Q: The target is FlgN, a flagellar protein from an Armatimonadota bacterium, and the sequence may be one domain of it. The binder is a 70-residue minibinder.
Target: MKTLLALYEHLTELCQREAQLVAAEDLVGLDKLLDEKDCVLQNIISEQARIQATGERDGLDQVLRAAEAAAAAEEVAARGLRFNLDALRQRLRQAGEGRAVVRSYRPGGYSASRMDHYSA
Starting binder: MRRRSDRPLTEAELRYVAAVERYAATGGSEARRALTLAFYEYLAERQGLPGFEPEDGRPSVADLVRDLRR

Modelled complex:
């Protein structure tokens, strides 16, 4: 149980950092954090399955509270991500749509987005 | 960047790769914003947010909590 508790506490910290990195638009930091988050999630899945197979219940209430905190933190990070994503889509769509100026951005209609141009 | 011939790329992954390459080629602020958008779309898909293609069916933290209560 102590290992699973520490894993969920670590996940909560990662989700809180994720929300901050989303707000800061720190793409390098986000990519690194998501790799760490995937690792922690894999460990949680493995350890939780091990404990449930043994029927161990000692400390479960504490682990449940930590898991619920991690779920809440993940939900906050996901909402922030959705909000930023929608805002960016709107700004890029407006900047690129139908403008004839040299600085126009053309969302979704890139001729250069066809794969015949982008293979390295 | 790693070769991706081993599995089909999702639409979000294709857009992200293209955005990386365009930003590397141009360096402009508009290409940078497009890269940010493409990355956020990739991130949303990777986490399985509603309205995005799930990447691998990974259980949510809420699913893991539900399993603990059983």
């Amino acid at each position: 149980m102590k290992t699973l508790l520490a894993l969920y506490e670590h996940l909560t910290e990662l989700c809180q950092r994720e929300a901050q990195l989303v707000a800061a638009e720190d793409l390098v930091g986000l990519d690194k954090l998501l790799d760490e988050k995937d690792c922690v999630l894999q460990n949680i899945i493995s350890e939780q399955a091990r404990i449930q197979a043994t029927g161990e219940r000692d400390g479960l209430d504490q682990v449940l509270r930590a898991a619920e905190a991690a779920a809440a933190a993940e939900e906050v990070a996901a909402r922030g991500l959705r909000f930023n994503l929608d805002a960016l889509r709107q700004r890029l769509r407006q900047a690129g749509e139908g403008r004839a100026v040299v600085r126009s951005y053309r969302p979704g209609g890139y001729s250069a987005s066809r794969m015949d141009h982008y293979s390295a | 960047m790693r070769r991706r011939s081993d599995r089909p790329l999702t639409e979000a992954e294709l857009r992200y790769v293209a955005a990386v390459e365009r930003y590397a080629a141009t360096g402009g602020s508009e290409a940078r914003r497009a890269l940010t958008l493409a990355f956020y779309e990739y991130l949303a898909e990777r986490q399985g947010l509603p309205g995005f293609e799930p990447e691998d069916g990974r259980p949510s933290v809420a699913d893991l909590v539900r399993d603990l209560r059983r």
What does the target do, and what does its site look like?

A: FlgN proteins are known as chaperones for flagellar hook-associated proteins. The site here lies almost entirely on the target's helices. Leucines such as Leu27, Leu81, Leu85 and Leu88 form greasy patches, and acidic residues, including Asp31, Asp35 and Asp38, lie close by. The binder meets it mainly with its second and third helices and the loop between them. The structures are all predicted, and each verdict on binding comes from interface scores computed on those models, not from an experiment.

Q: Start with p.Tyr40Met + p.Pro50Tyr, one residue in binder helix 2 and one in the loop after it. How does this mutant compare with the starting design?

A: It scores level with it, so the start remains the current lead. Tyr40 hydrogen-bonds to the backbone of target Val22 and packs against Leu27, Leu81 and Leu88. Met40 loses that bond but still touches target Val22, Leu30, Leu81 and Leu85. Pro50 gives up a backbone hydrogen bond to target Arg82, while Tyr50 packs on Arg82 and Leu85. Methionine is nonpolar, which probably lets it suit a leucine-rich surface.

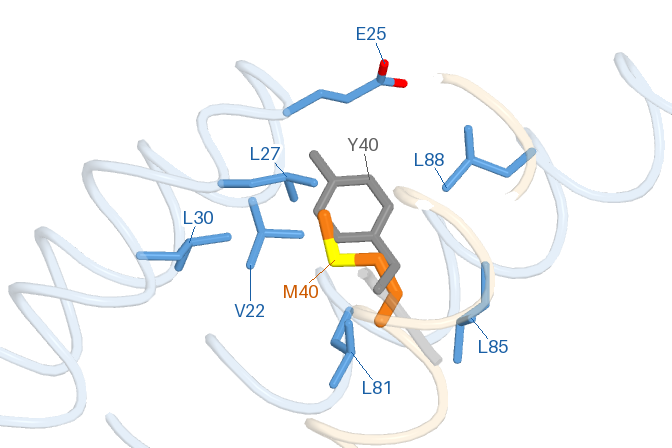
p.Tyr40Met beside target Val22, Glu25, Leu27, Leu30, Leu81, Leu85 and Leu88, with the old side chain in gray, the new one in orange and the target in blue. In every panel, a dashed line is a polar contact in that particular model; only those that persist from model to model count as bonds in the text.

Q: What about p.Arg33Gln + p.Leu68Pro, at the start of helix 2 and near the end of helix 3?

A: The pair is predicted to be harmless but no improvement, and the lead stays put. Arg33 packs on target Leu92 with the like charge of target Arg91 nearby; Gln33 keeps the leucine contact without the charge. Leu68 packs on target Tyr8, Gln48 and Leu64, whereas Pro68 keeps only Leu64 and adds a backbone hydrogen bond to Gln48. The pose also shifts, so gains and losses may simply offset each other.

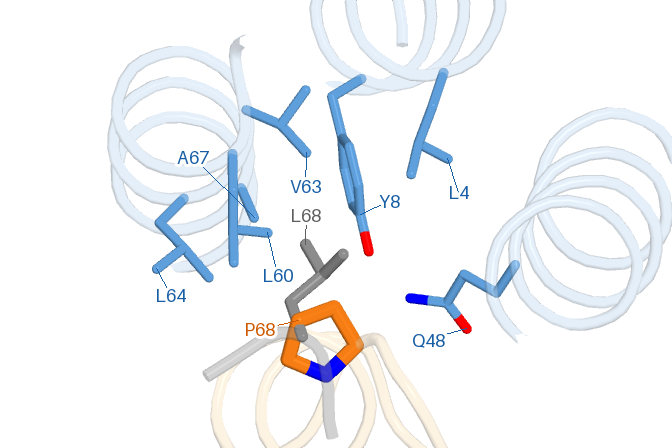
p.Leu68Pro near target Leu4, Tyr8, Gln48, Leu60, Val63, Leu64 and Ala67.

Q: Next is p.Glu21Met, a single substitution in helix 1.

A: This mutant outperforms the starting design in silico and becomes the current lead, so Met21 is carried forward. Neither Glu21 nor Met21 has a steady contact with the target, so direct contacts don't explain the gain. The pose does shift: binder Tyr40 now hydrogen-bonds to target Glu25, and binder Tyr42 packs on target Asp31.

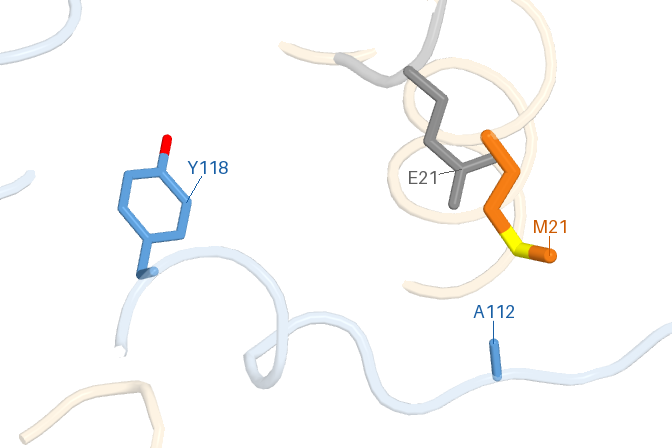
p.Glu21Met, with target Ala112 and Tyr118 drawn nearby.

Q: On that lead, what does p.Arg3Ala + p.Arg46Val do?

A: It scores far below the current lead. Arg3 forms a salt bridge with target Asp31. Arg46, in helix 2, makes salt bridges with target Asp31, Asp35 and Asp38 and hydrogen bonds to the backbone of Asp31 and Leu34. The mutant gives no reliable pose. Neither alanine nor valine can replace a positive charge facing acids, a likely reason for the drop, though the pair doesn't show which loss matters more.

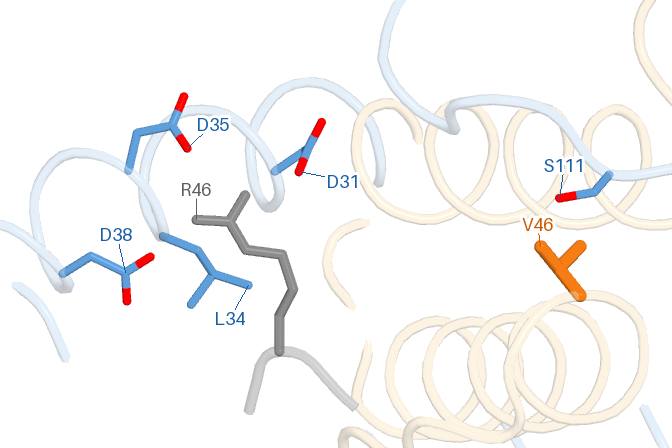
p.Arg46Val laid onto the earlier design's pose, with target Asp31, Leu34, Asp35, Asp38 and Ser111.

Q: And p.Tyr40Phe, which removes only a hydroxyl group?

A: It underperforms the lead in silico. Phe40 keeps the packing on target Leu27, Leu81, Asn84, Leu85 and Leu88 and adds Val22 and Glu25, but it cannot make the hydrogen bond to Glu25. That lost polar contact plausibly costs more than the extra packing returns. The pose also moves, and binder Tyr42 loses its contacts with target Asp31.

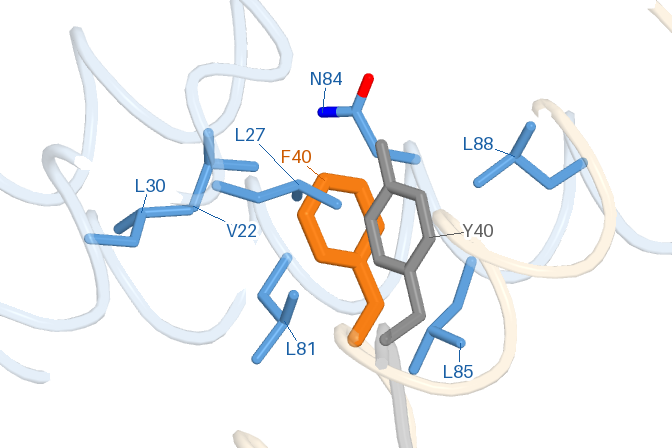
p.Tyr40Phe among target Val22, Leu27, Leu30, Leu81, Asn84, Leu85 and Leu88.

Q: Consider p.Tyr16Met + p.Leu49Ser, in helix 1 and the loop after helix 2.

A: The mutant is predicted to be neutral, and the lead is unchanged. Residue 16 has no steady target contact in either form. Leu49 packs on target Ala78, Leu81 and Arg82, and Ser49 loses all of that; binder Gln47 also drops its hydrogen bond to target Lys37. Why so much lost contact costs nothing is not clear from the contacts.

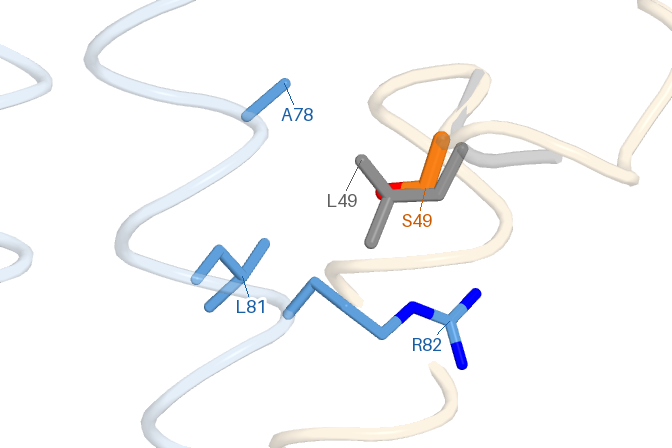
p.Leu49Ser near target Ala78, Leu81 and Arg82.

Q: Does p.Arg46His, on its own, fare any differently from the valine mutant?

A: No, it is predicted to be strongly harmful too, and the model again finds no pose to trust. Arg46 is bound up with target Asp31, Asp35 and Asp38. Histidine is shorter and often uncharged, so it probably cannot hold those acids as arginine does. This mutant changes nothing else, which ties the loss to position 46.

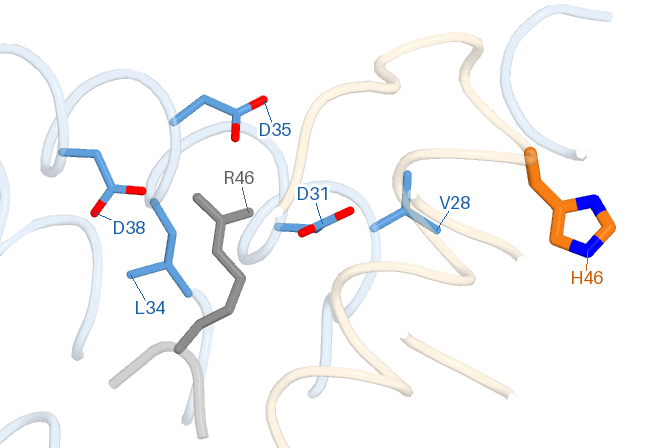
p.Arg46His laid onto the earlier design's pose, with target Val28, Asp31, Leu34, Asp35 and Asp38.

Q: What happens with p.Arg2Tyr + p.Tyr40Lys?

A: The pair is expected to hurt badly, and its placement on the target is uncertain. Arg2, near the binder's start, has no steady target contact. Tyr40 combines a hydrogen bond to target Glu25 with packing on Leu27, Leu81, Leu85 and Leu88. A charged lysine is likely a poor fit among those leucines, even with Glu25 nearby, but the share due to Arg2Tyr is unknown.

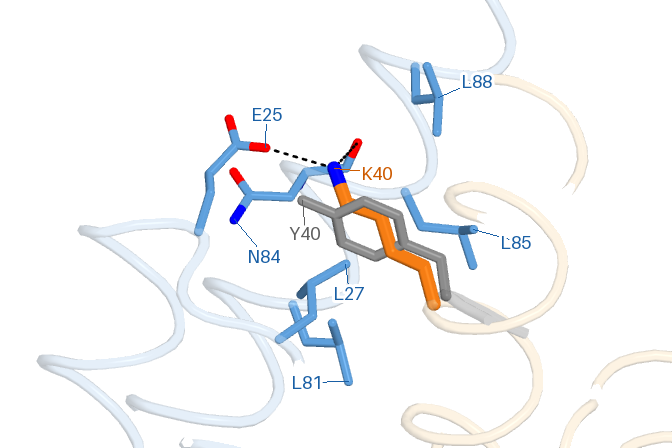
p.Tyr40Lys facing target Glu25, Leu27, Leu81, Asn84, Leu85 and Leu88.

Q: Then p.Arg22Leu + p.Leu64Phe, in helices 1 and 3?

A: This one falls far short of the lead in silico, again without a dependable pose. Arg22 has no steady target contact. Leu64 packs on target Ile45, and its backbone hydrogen-bonds to target Gln48. Phenylalanine is bulkier and may not fit where leucine does, but the two substitutions are not separated.

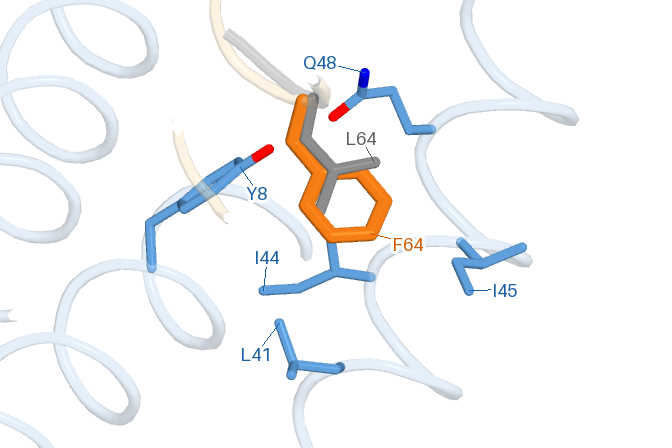
p.Leu64Phe near target Tyr8, Leu41, Ile44, Ile45 and Gln48.

Q: How about p.Arg3Met + p.Tyr40Arg?

A: It is predicted to weaken binding severely, and no credible pose emerges. Met3 cannot form the salt bridge that Arg3 makes with target Asp31, and Arg40 puts a charge where Tyr40 packs among target leucines. Either change could plausibly do harm, and the pair cannot divide the blame.

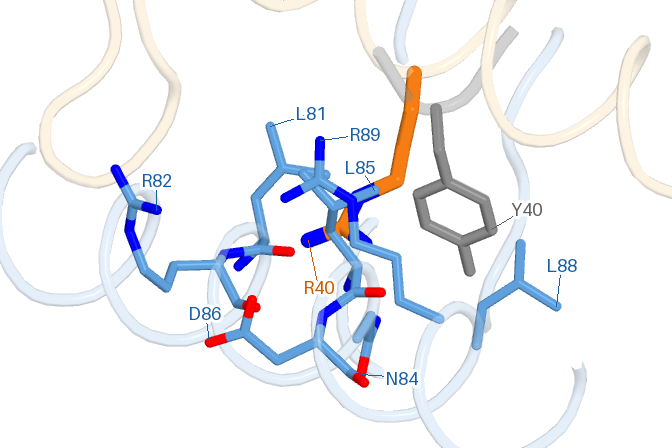
p.Tyr40Arg laid onto the earlier design's pose, with target Leu81, Arg82, Asn84, Leu85, Asp86, Leu88 and Arg89.

Q: What does p.Glu11Tyr + p.Leu37Tyr do, in helices 1 and 2?

A: It scores below the current lead. Residue 11 has no steady target contact before or after. Leu37 packs on target Leu88 and Leu92; Tyr37 touches both, adds Leu85 and Arg89, and hydrogen-bonds to Arg89. On contacts alone this looks like a gain, so they don't explain the result.

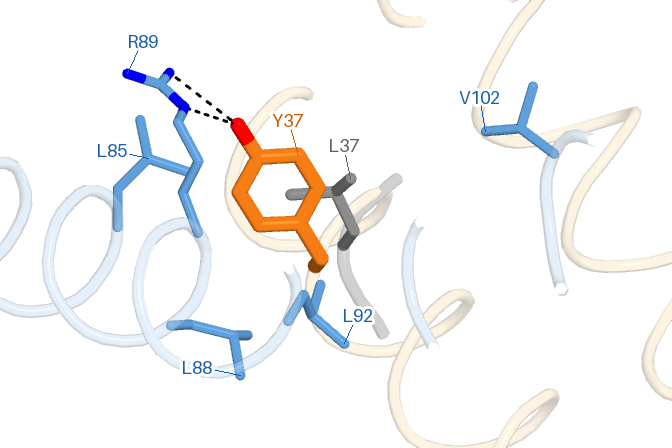
p.Leu37Tyr beside target Leu85, Leu88, Arg89, Leu92 and Val102.

Q: And p.Leu37Lys alone?

A: The substitution is predicted to be very harmful, with the binder no longer placed confidently. Leu37 is a nonpolar side chain against target Leu88 and Leu92. Lysine brings a positive charge to that greasy spot, with target Arg89 also close, which likely makes it unfavorable.

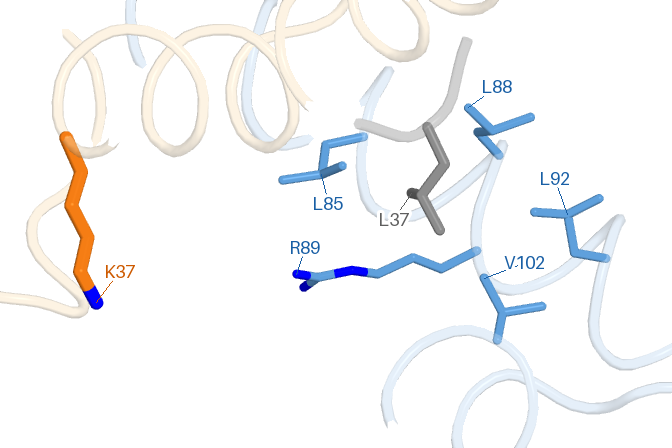
p.Leu37Lys laid onto the earlier design's pose, with target Leu85, Leu88, Arg89, Leu92 and Val102.

Q: Next, p.Glu41Gln + p.Leu68Ala, in helices 2 and 3.

A: The mutant lands far below the lead in silico, and its pose is unreliable. Glu41 forms a salt bridge with target Arg89, which neutral glutamine cannot make. Leu68 packs on target Tyr8, Gln48, Val63 and Leu64, and alanine has much less side chain to offer there. Either loss could matter, and this pair does not tell them apart.

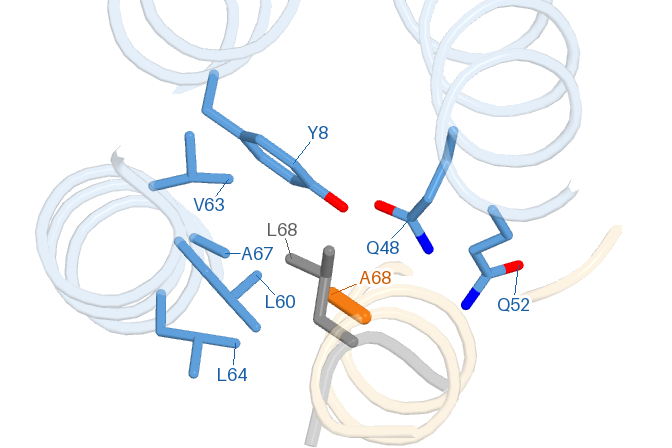
p.Leu68Ala near target Tyr8, Gln48, Gln52, Leu60, Val63, Leu64 and Ala67.

Q: Do p.Arg2Glu + p.Arg7Pro, both near the binder's start, change anything?

A: They are expected to hurt a great deal. None of the old or new side chains has a steady target contact, so any effect is indirect. The pose shifts, binder Tyr40 loses its hydrogen bond to target Glu25, and Tyr42 loses its contacts with target Asp31. What drives the shift remains unexplained.

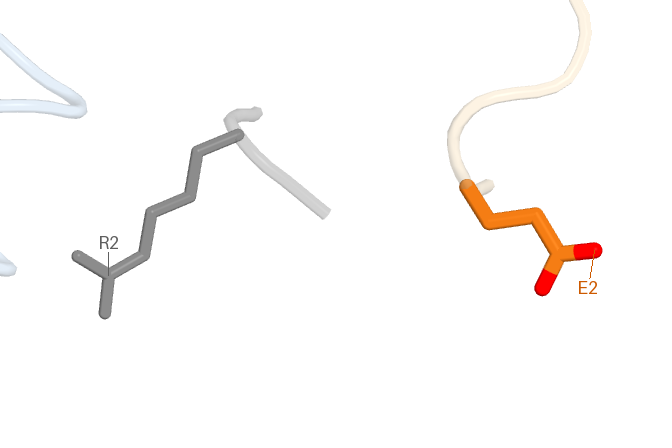
p.Arg2Glu, with the old binder laid onto the new pose and no target residue close enough to draw.

Q: What of p.Val17Ile + p.Ala44Phe, in helices 1 and 2?

A: The pair underperforms the lead. Residue 17 stays clear of the target. Ala44 only grazes target Leu81 and Leu85, while Phe44 packs on Leu81 and Arg82. Elsewhere, Tyr40 trades its hydrogen bond to target Glu25 for one to Asn84, and Tyr42 no longer packs on target Asp31. The large ring may disturb neighboring contacts, though Val17Ile cannot be ruled out.

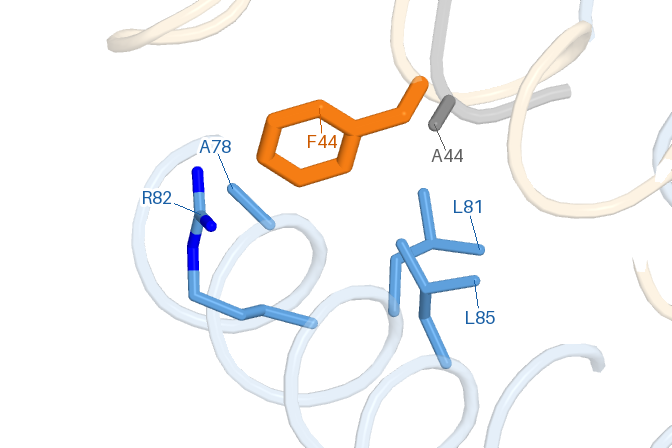
p.Ala44Phe near target Ala78, Leu81, Arg82 and Leu85.

Q: Is p.Arg7Glu tolerated by itself?

A: It is predicted to be harmful, though less drastically than the Arg2Glu and Arg7Pro pair. Position 7 has no steady target contact with either residue. The pose moves and binder Tyr40 loses its hydrogen bond to target Glu25, the only contact change seen; why a distant charge reversal does this is unclear.

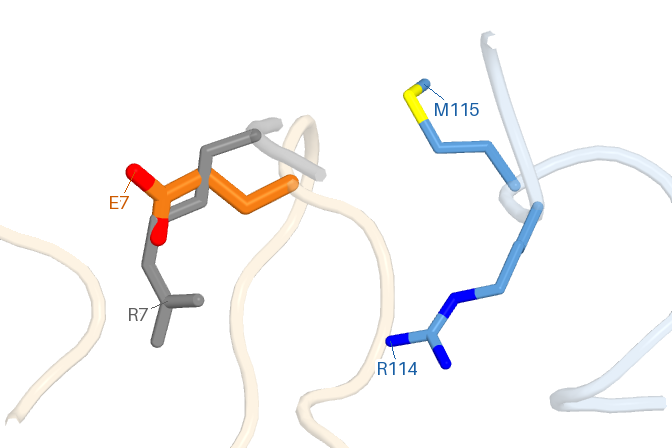
p.Arg7Glu, with target Arg114 and Met115 drawn nearby.

Q: What does p.Leu68Ala do without Glu41Gln?

A: It still scores far below the lead, so the alanine alone is enough for a large predicted loss. Ala68 has only faint contact with target Gln48, Gln52, Leu60 and Leu64, where Leu68 packs firmly. The lost nonpolar bulk is the likely reason. What Glu41Gln adds remains open.

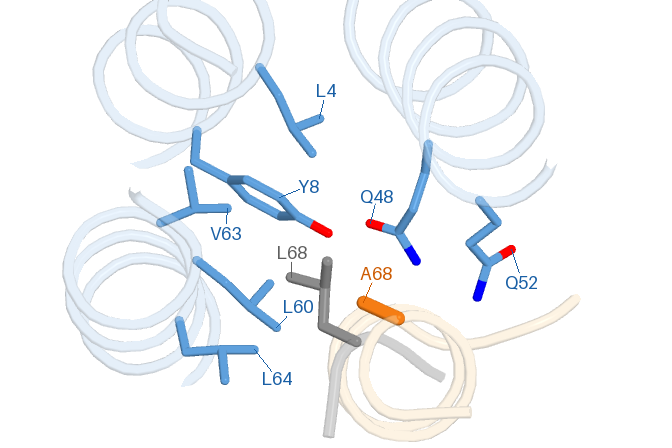
p.Leu68Ala with target Leu4, Tyr8, Gln48, Gln52, Leu60, Val63 and Leu64.

Q: Now p.Phe39Met + p.Gln47Glu, both in helix 2.

A: This mutant far outperforms the lead in silico and replaces it, so both substitutions are carried forward alongside Met21. Phe39 packs on target Leu27, Val28 and Asp31; Met39 keeps only Leu27. Gln47 hydrogen-bonds to target Lys37, and Glu47 makes a salt bridge with it while still packing on Ala78 and Leu81. Glu47 also sits near the like charges of target Glu18 and Glu74. The opposite charge facing Lys37 may help, but the pair leaves each substitution's share unknown.

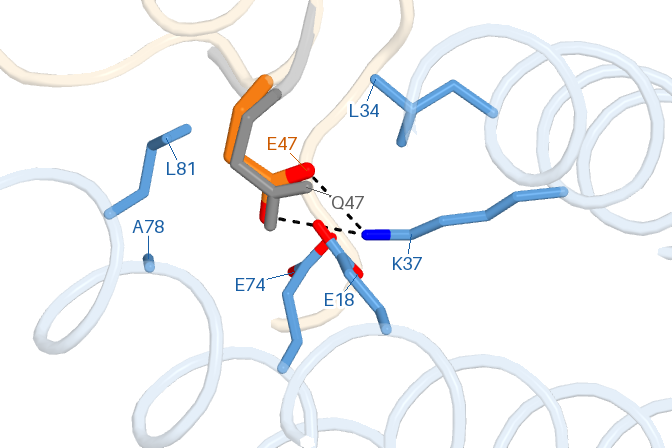
p.Gln47Glu near target Glu18, Leu34, Lys37, Glu74, Ala78 and Leu81.

Q: And p.Glu53Arg + p.Asp56Ser, in the loop before helix 3?

A: They make no real difference to the prediction, so the lead stands. None of these side chains, old or new, has a steady contact with the target, which fits a neutral result.

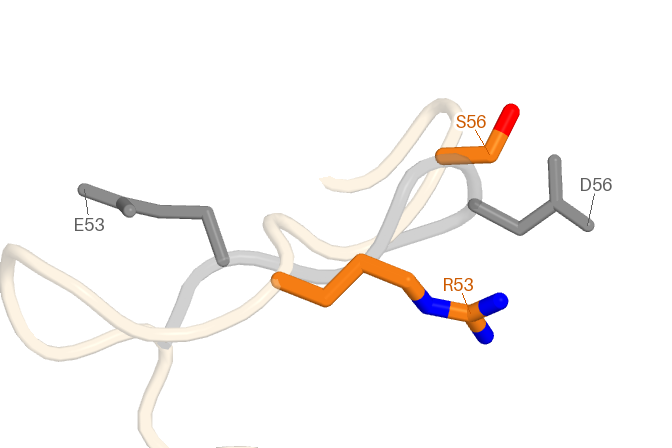
p.Glu53Arg and p.Asp56Ser, with no target residue close enough to draw.

Q: Which design finishes as the best, and what does it carry?

A: The best is the starting design with p.Glu21Met + p.Phe39Met + p.Gln47Glu. It is predicted to bind far better than the start, with a confidently modelled interface; whether it truly binds is unknown.
Final binder: MRRRSDRPLTEAELRYVAAVMRYAATGGSEARRALTLAMYEYLAEREGLPGFEPEDGRPSVADLVRDLRR

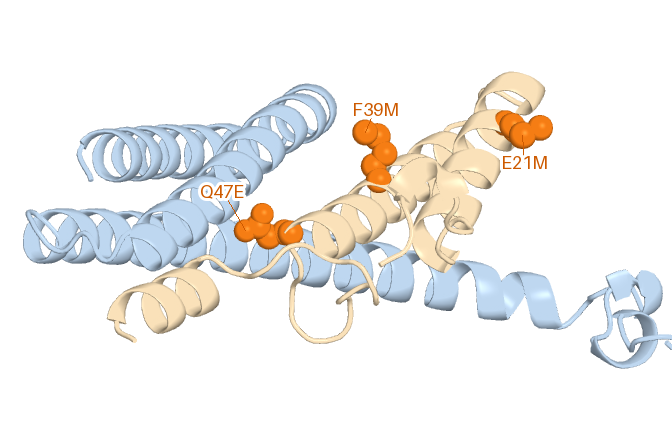
The whole final complex, with the target in pale blue, the binder in pale orange and the side chains that differ from the start as orange spheres.

Q: So what does this target want from a binder?

A: The predictions favor a helix 2 that pairs nonpolar packing with well-placed charge. Position 46 needs arginine for target Asp31, Asp35 and Asp38; valine, in a pair, and histidine, alone, both score far lower. Position 37 favors leucine against target Leu88 and Leu92: lysine is strongly harmful, and tyrosine does worse in a pair. Position 40 suits tyrosine, which packs among leucines and reaches target Glu25. Phenylalanine is worse, lysine and arginine come with large losses in pairs, and methionine holds level only in a pair on the starting design.

In helix 3, leucine at 68 is worth keeping over alanine, although proline is tolerated in a pair on the starting design. Leucine at 64 also looks preferable to phenylalanine, with the doubt that Arg22Leu came along. Glutamate at 47 can face target Lys37, but its benefit is not separated from that of Phe39Met.

Avoid putting positive charge among the target's leucines or removing it from beside the acids. Treat the binder's first residues with care too: Arg7Glu hurts without touching the target, just as Glu21Met helps without touching it. The loop is more forgiving, since changes at 49, 50, 53 and 56 came in pairs that scored level.